Engineer: What surface of the target does the binder cover?

Analyst: An exposed strand edge and the sheet face beside it, on a putative type IV secretion lipoprotein, VirB7, from Ignatzschineriaceae. All structures and outcomes here are computed, with no measured affinity behind them.

Engineer: The target sequence is MKKVLFTLLSVAVLAACASKGSPMSQLDTKIPTVQELQHHQYELVSVNGKPFEAEKGSGKPTIAFGQDMFISGQMCNRYSGKVDLTERGMLRAKAGIAMTRMLCTDPVLNSLDADISELLGNGAEVEISNNGQYLRLTNPSTVLEFKLADKM

The starting binder, a 66-residue minibinder, is QEEEEEEEEFFKQIYEFAIDVYKEQGGKPEIIRLRVQYNGREYDLEFKPINDDFEFIVRLINVKEQ

How do they meet?

Analyst: The binder's first strand pairs with the target's backbone from Ala95 to Arg101. Its first helix lies across target Phe70, Arg78 through Ser80, Ala98 and Thr100.

Engineer: Would the binder's Phe17Ile variant bind more weakly than the starting design, or more strongly?

Analyst: Far more weakly, the prediction says. Phe17, on the helix, rests against target Arg78, Tyr79, Ser80, Ala98 and Thr100. With isoleucine, no reliable complex emerges. A short, branched side chain probably cannot cover that patch as a flat ring does.

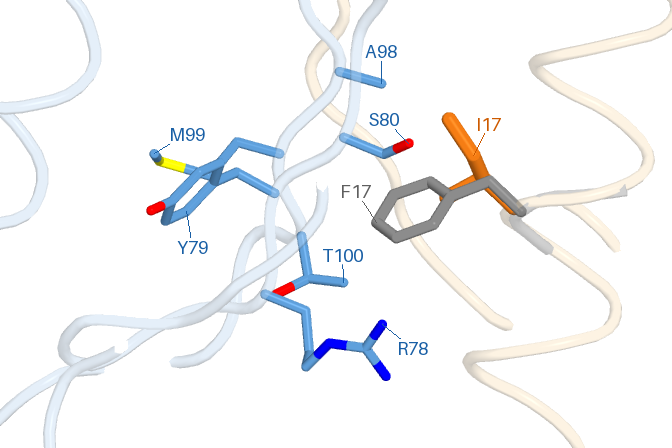
Phe17Ile laid onto the earlier pose, with the old side chain gray, the new one orange, and target residues including Arg78, Tyr79 and Ala98 blue. Dashes in these pictures mark polar contacts in a single prediction; only those that persist from model to model count as bonds in the text.

Engineer: Following Phe10Tyr/Phe17Val/Asp44Gln, how does the binder compare with the running best?

Analyst: Its predicted binding is far worse, and its placement is uncertain. The step adds a hydroxyl to the ring touching target Gly96, shrinks residue 17, and removes the charge that pairs with target Arg101. Valine plausibly shares isoleucine's problem, but these mutations cannot be separated.

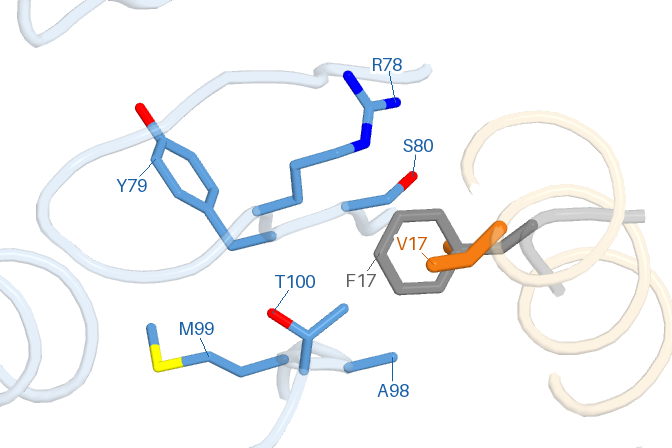
Phe17Val beside target Arg78, Tyr79, Ser80 and Ala98 through Thr100.

Engineer: Does Leu34Gln cost us anything in binding?

Analyst: Yes, binding is predicted to fall. Leu34, on the pairing strand, lies against target Thr100, and the variant has no dependable pose. A polar amide may suit that contact poorly or unsettle the binder's own core.

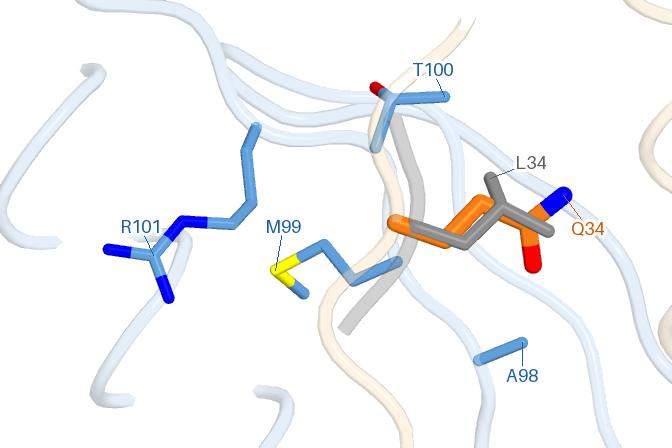
Leu34Gln near target Ala98, Met99, Thr100 and Arg101.

Engineer: Is complex formation favoured or disfavoured by Arg33Asp?

Analyst: Favoured, in the prediction. This strand position keeps its backbone hydrogen bond to target Arg101, and aspartate now also lies against that residue. Replacing a positive charge with a negative one beside an arginine probably explains the gain. Binder Ile14 also picks up target Ala98, and binder Val21 reaches target Arg78. Asp33 joins the running best.

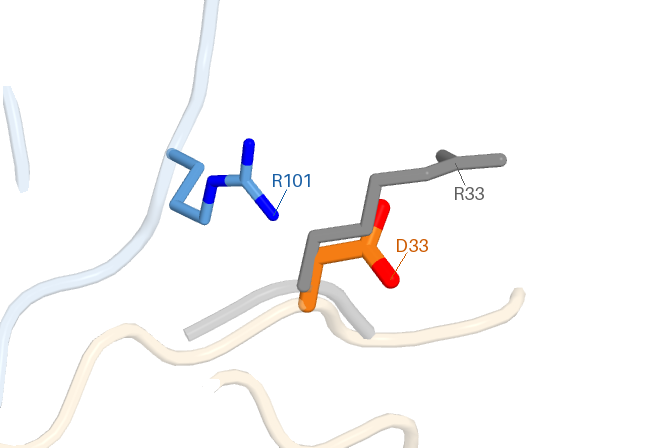
Arg33Asp with target Arg101.

Engineer: How does Asn39Lys affect the thermodynamic favourability of binding?

Analyst: It is predicted to go down. This loop residue keeps its backbone bond to target Ala95, and binder Phe10 even gains contact there, so the contacts don't explain the decline. Repulsion from nearby target Lys94 is one possibility. Asn39 stays.

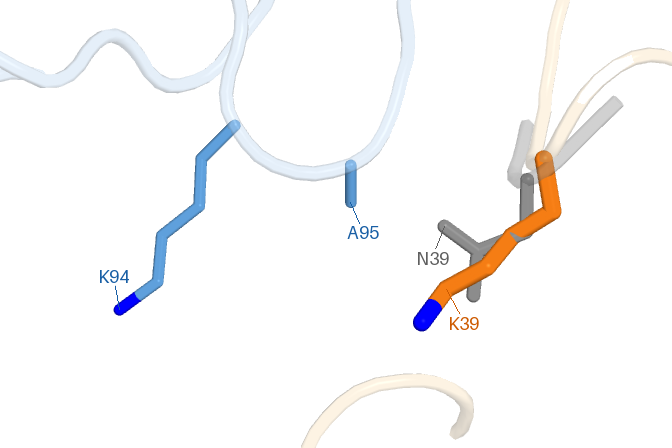
Asn39Lys beside target Lys94 and Ala95.

Engineer: Would Gln13Leu/Arg35Ala/Val36Phe bind more weakly than the running best, or more strongly?

Analyst: Far more weakly, most likely, as the prediction finds no convincing arrangement. Previously, binder Gln13 touches target Phe70, Arg35 bonds to target Met99 through the backbone and leans on Arg101, and Val36 meets target Ala98. A bulky ring at 36 might crowd the paired strands, though any of these mutations could contribute.

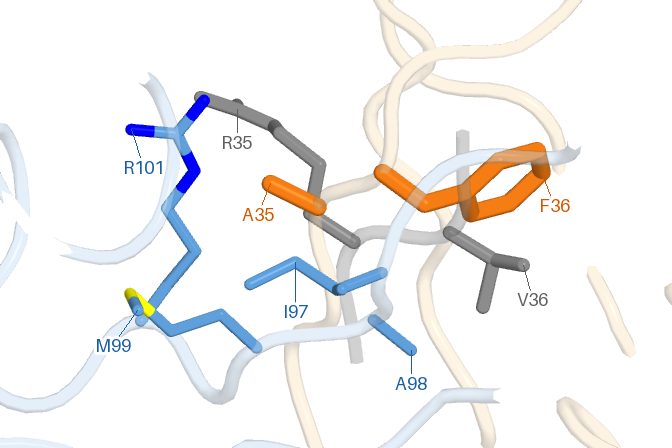
Arg35Ala and Val36Phe near target Ile97, Ala98, Met99 and Arg101.

Engineer: Following Glu9Asn/Gln13Phe/Ile14Val, how does the binder compare?

Analyst: It is predicted to bind better. On the helix, Asn9 removes a negative charge near target Asp68. Phe13 keeps glutamine's contact with target Phe70 and extends over Ser80 and Gly81, while Val14 gives up target Ala98. Binder Phe17 gains target Met99, although binder Asn39 loses its backbone bond. Less repulsion and broader aromatic coverage are both plausible causes, and neither is isolated. All three mutations carry forward.

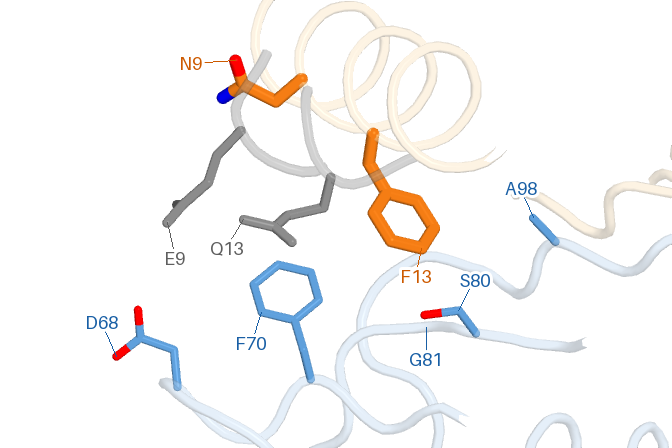
Gln13Phe and Glu9Asn with target Asp68, Phe70, Ser80, Gly81 and Ala98.

Engineer: Does Phe17Glu cost us anything?

Analyst: Yes, a great deal of predicted binding, and no trustworthy pose remains. Glutamate might in principle pair with target Arg78, but the ring it replaces also covers target Tyr79 and Ala98 through Thr100. Burying a charge there is probably expensive, on top of losing the ring.

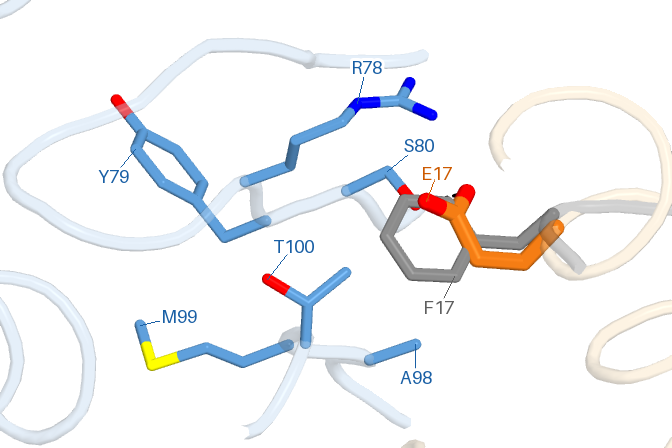
Phe17Glu beside target Arg78 through Ser80 and Ala98 through Thr100.

Engineer: Is complex formation favoured or disfavoured by Phe13Leu/Arg35Glu/Gln37Thr?

Analyst: Strongly disfavoured, as modelled. Leu13 touches the same target residues as phenylalanine, and Glu35 and Thr37 keep their backbone bonds to target Met99 and Ile97. Glu35 even removes a like-charge pairing with target Arg101, though binder Asp44 no longer rests against that arginine. These modest changes don't account for so large a drop.

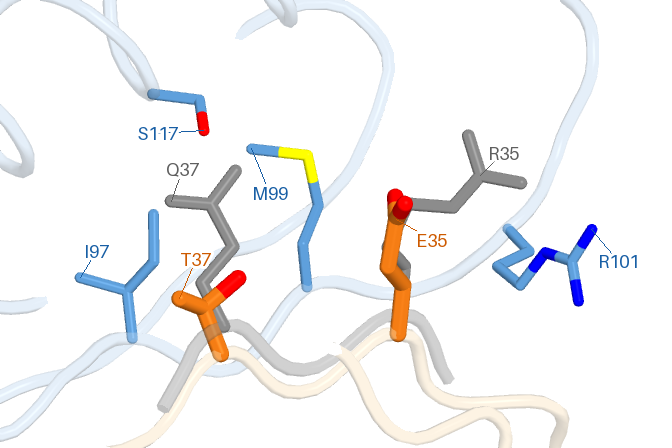
Arg35Glu and Gln37Thr with target Ile97, Met99, Arg101 and Ser117.

Engineer: How does Phe17Leu affect the favourability of binding?

Analyst: The computed favourability falls sharply. Leucine retains target Ala98 and Met99 but loses Arg78, Tyr79, Ser80 and Thr100. Binder Phe13 also leaves target Ser80, and binder Val21 leaves target Thr100. Hydrophobicity alone seems insufficient without the reach to span both target strands.

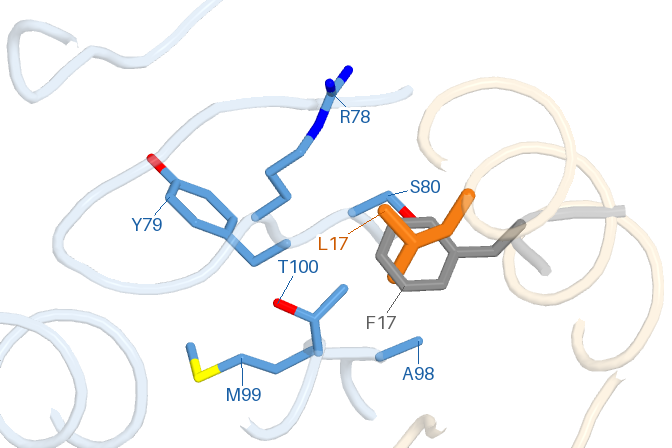
Phe17Leu with target Arg78 through Ser80 and Ala98 through Thr100.

Engineer: Would Val36Thr bind more weakly than the running best, or more strongly?

Analyst: Far more weakly, by prediction. Threonine has nearly valine's shape and still touches target Ala98. However, it now hydrogen-bonds to the backbone of target Ile97, and binder Gln37 loses its own backbone bond to that residue. The hydroxyl may be competing with the strand pairing.

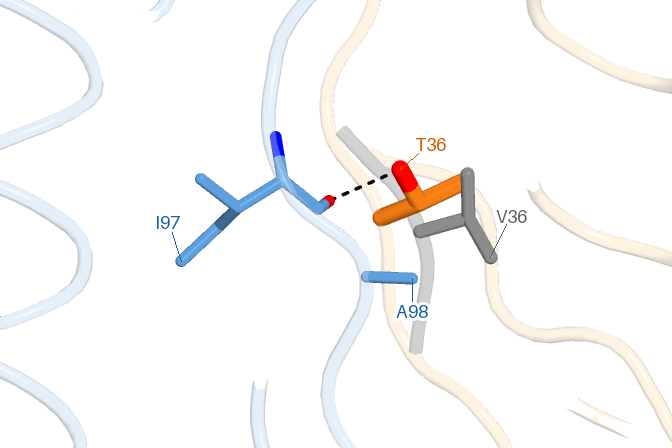
Val36Thr beside target Ile97 and Ala98.

Engineer: Following Phe17Met, how does the binder compare?

Analyst: It is expected to bind far worse. Methionine reaches target Arg78, Tyr79, Ala98 and Met99, but misses Ser80 and Thr100. A slender, flexible chain apparently cannot substitute for the ring's broad, rigid face.

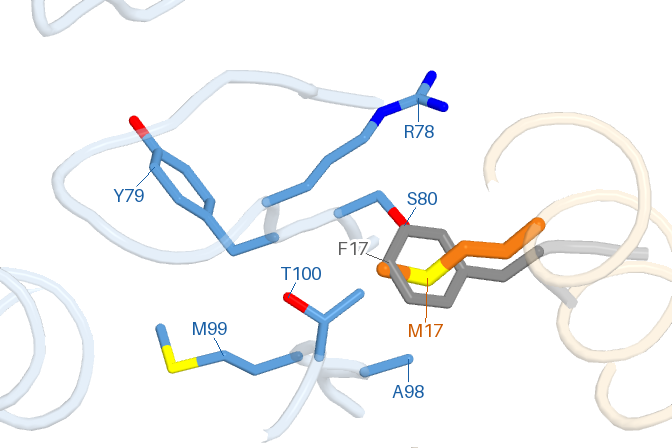
Phe17Met with target Arg78 through Ser80 and Ala98 through Thr100.

Engineer: Does Gln37Trp cost us anything?

Analyst: No, predicted binding holds about level. Tryptophan keeps this strand position's backbone bond to target Ile97 and adds side-chain contact with Ile97, Met99 and Ser117. The extra contact brings no clear benefit, so the running best keeps glutamine.

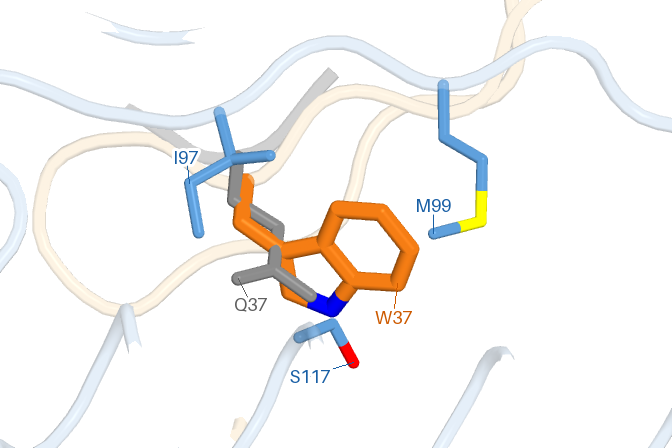
Gln37Trp with target Ile97, Met99 and Ser117.

Engineer: Is complex formation favoured or disfavoured by Phe10Lys?

Analyst: The prediction disfavours it. Phe10, on the helix, covers target Ala95 and Gly96, whereas lysine makes no lasting contact. Binder Phe13 shifts toward target Gly96 and Ile97 and leaves Phe70. These small loop residues probably offer a flat surface that suits a ring better than a charged chain.

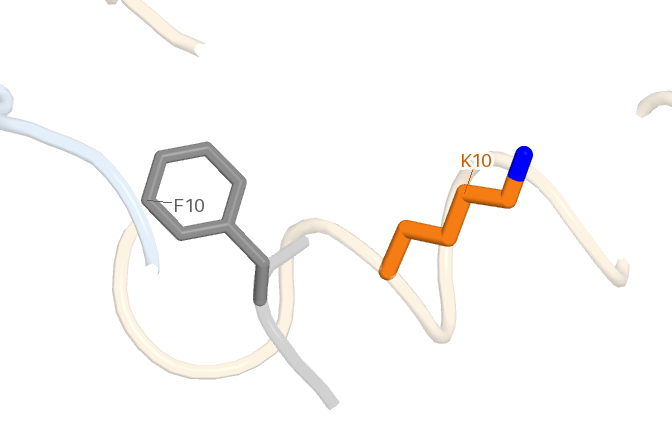
Phe10Lys, with the old binder laid onto the new pose and no target residue close enough to draw.

Engineer: How does Gln37Leu affect the favourability of binding?

Analyst: It goes up in the prediction. Leucine preserves the backbone bond to target Ile97 and adds side-chain contact with Ile97 and Ser117. Tryptophan reaches these too without a gain, so a compact nonpolar fit may matter more than the area covered. Leu37 joins the running best.

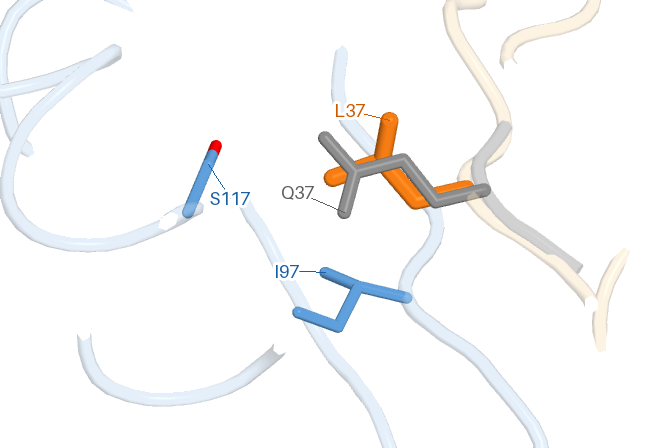
Gln37Leu beside target Ile97 and Ser117.

Engineer: Would Phe17Ile/Leu37Ser/Asp44Lys bind more weakly than the running best, or more strongly?

Analyst: Far more weakly, the prediction suggests, with no well-defined complex. The step removes the central ring, trims the side chain facing target Ile97, and turns a salt-bridge partner of target Arg101 positive. Phe17Ile alone is very damaging in the starting design, so the other mutations' share is unknown.

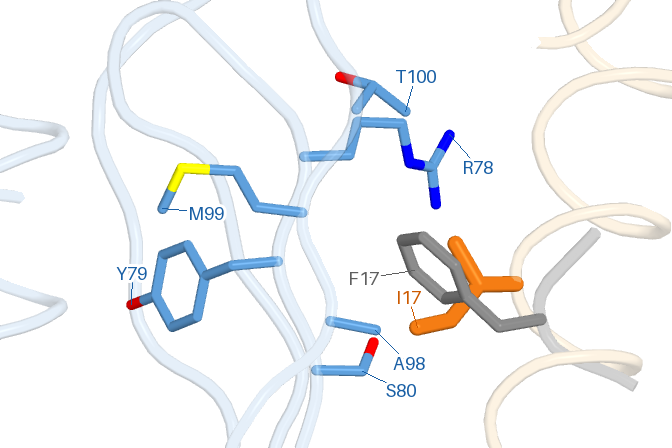
Phe17Ile near target Arg78 through Ser80 and Ala98 through Thr100.

Engineer: Which design comes out best overall?

Analyst: The one carrying Glu9Asn/Gln13Phe/Ile14Val/Arg33Asp/Gln37Leu. It is predicted to bind far better than the start, with a confidently modelled interface. Its sequence is QEEEEEEENFFKFVYEFAIDVYKEQGGKPEIIDLRVLYNGREYDLEFKPINDDFEFIVRLINVKEQ

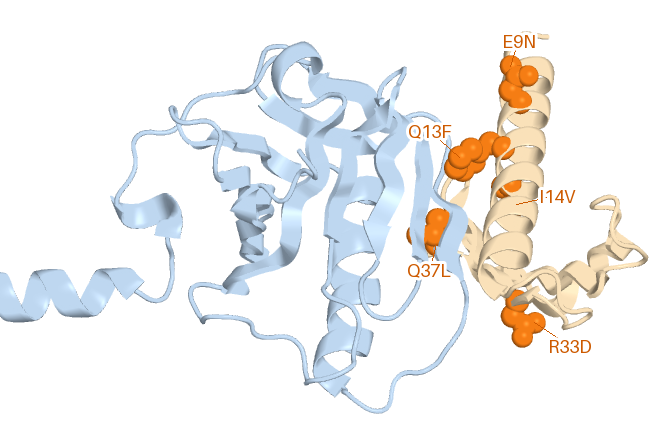
The whole final complex, with the target pale blue, the binder pale orange and the side chains that differ from the start as orange spheres.

Engineer: So what does this target want from a binder?

Analyst: The predictions favour a helix that lays aromatic rings on the target. Binder Phe17 is central, spanning target Arg78 through Ser80 and Ala98 through Thr100, and every replacement tried fares far worse. Phe10 covers target Ala95 through Ile97. Phe13 covers target Phe70, Ser80 and Gly81, though its benefit appears only alongside other mutations.

They also favour a strand whose positions 33, 35 and 37 pair with the backbone of target Arg101, Met99 and Ile97, with nonpolar side chains at 34 and 36 and leucine at 37. Acidic partners suit the target's arginines: in the best design, binder Asp33 and Asp44 form salt bridges with Arg101, and Glu24 with Arg78.

The predictions argue against losing the ring at binder position 17, polar replacements at 34 or 36, and lysine at 10 or 39. Extra bulk at 37 brings no predicted advantage.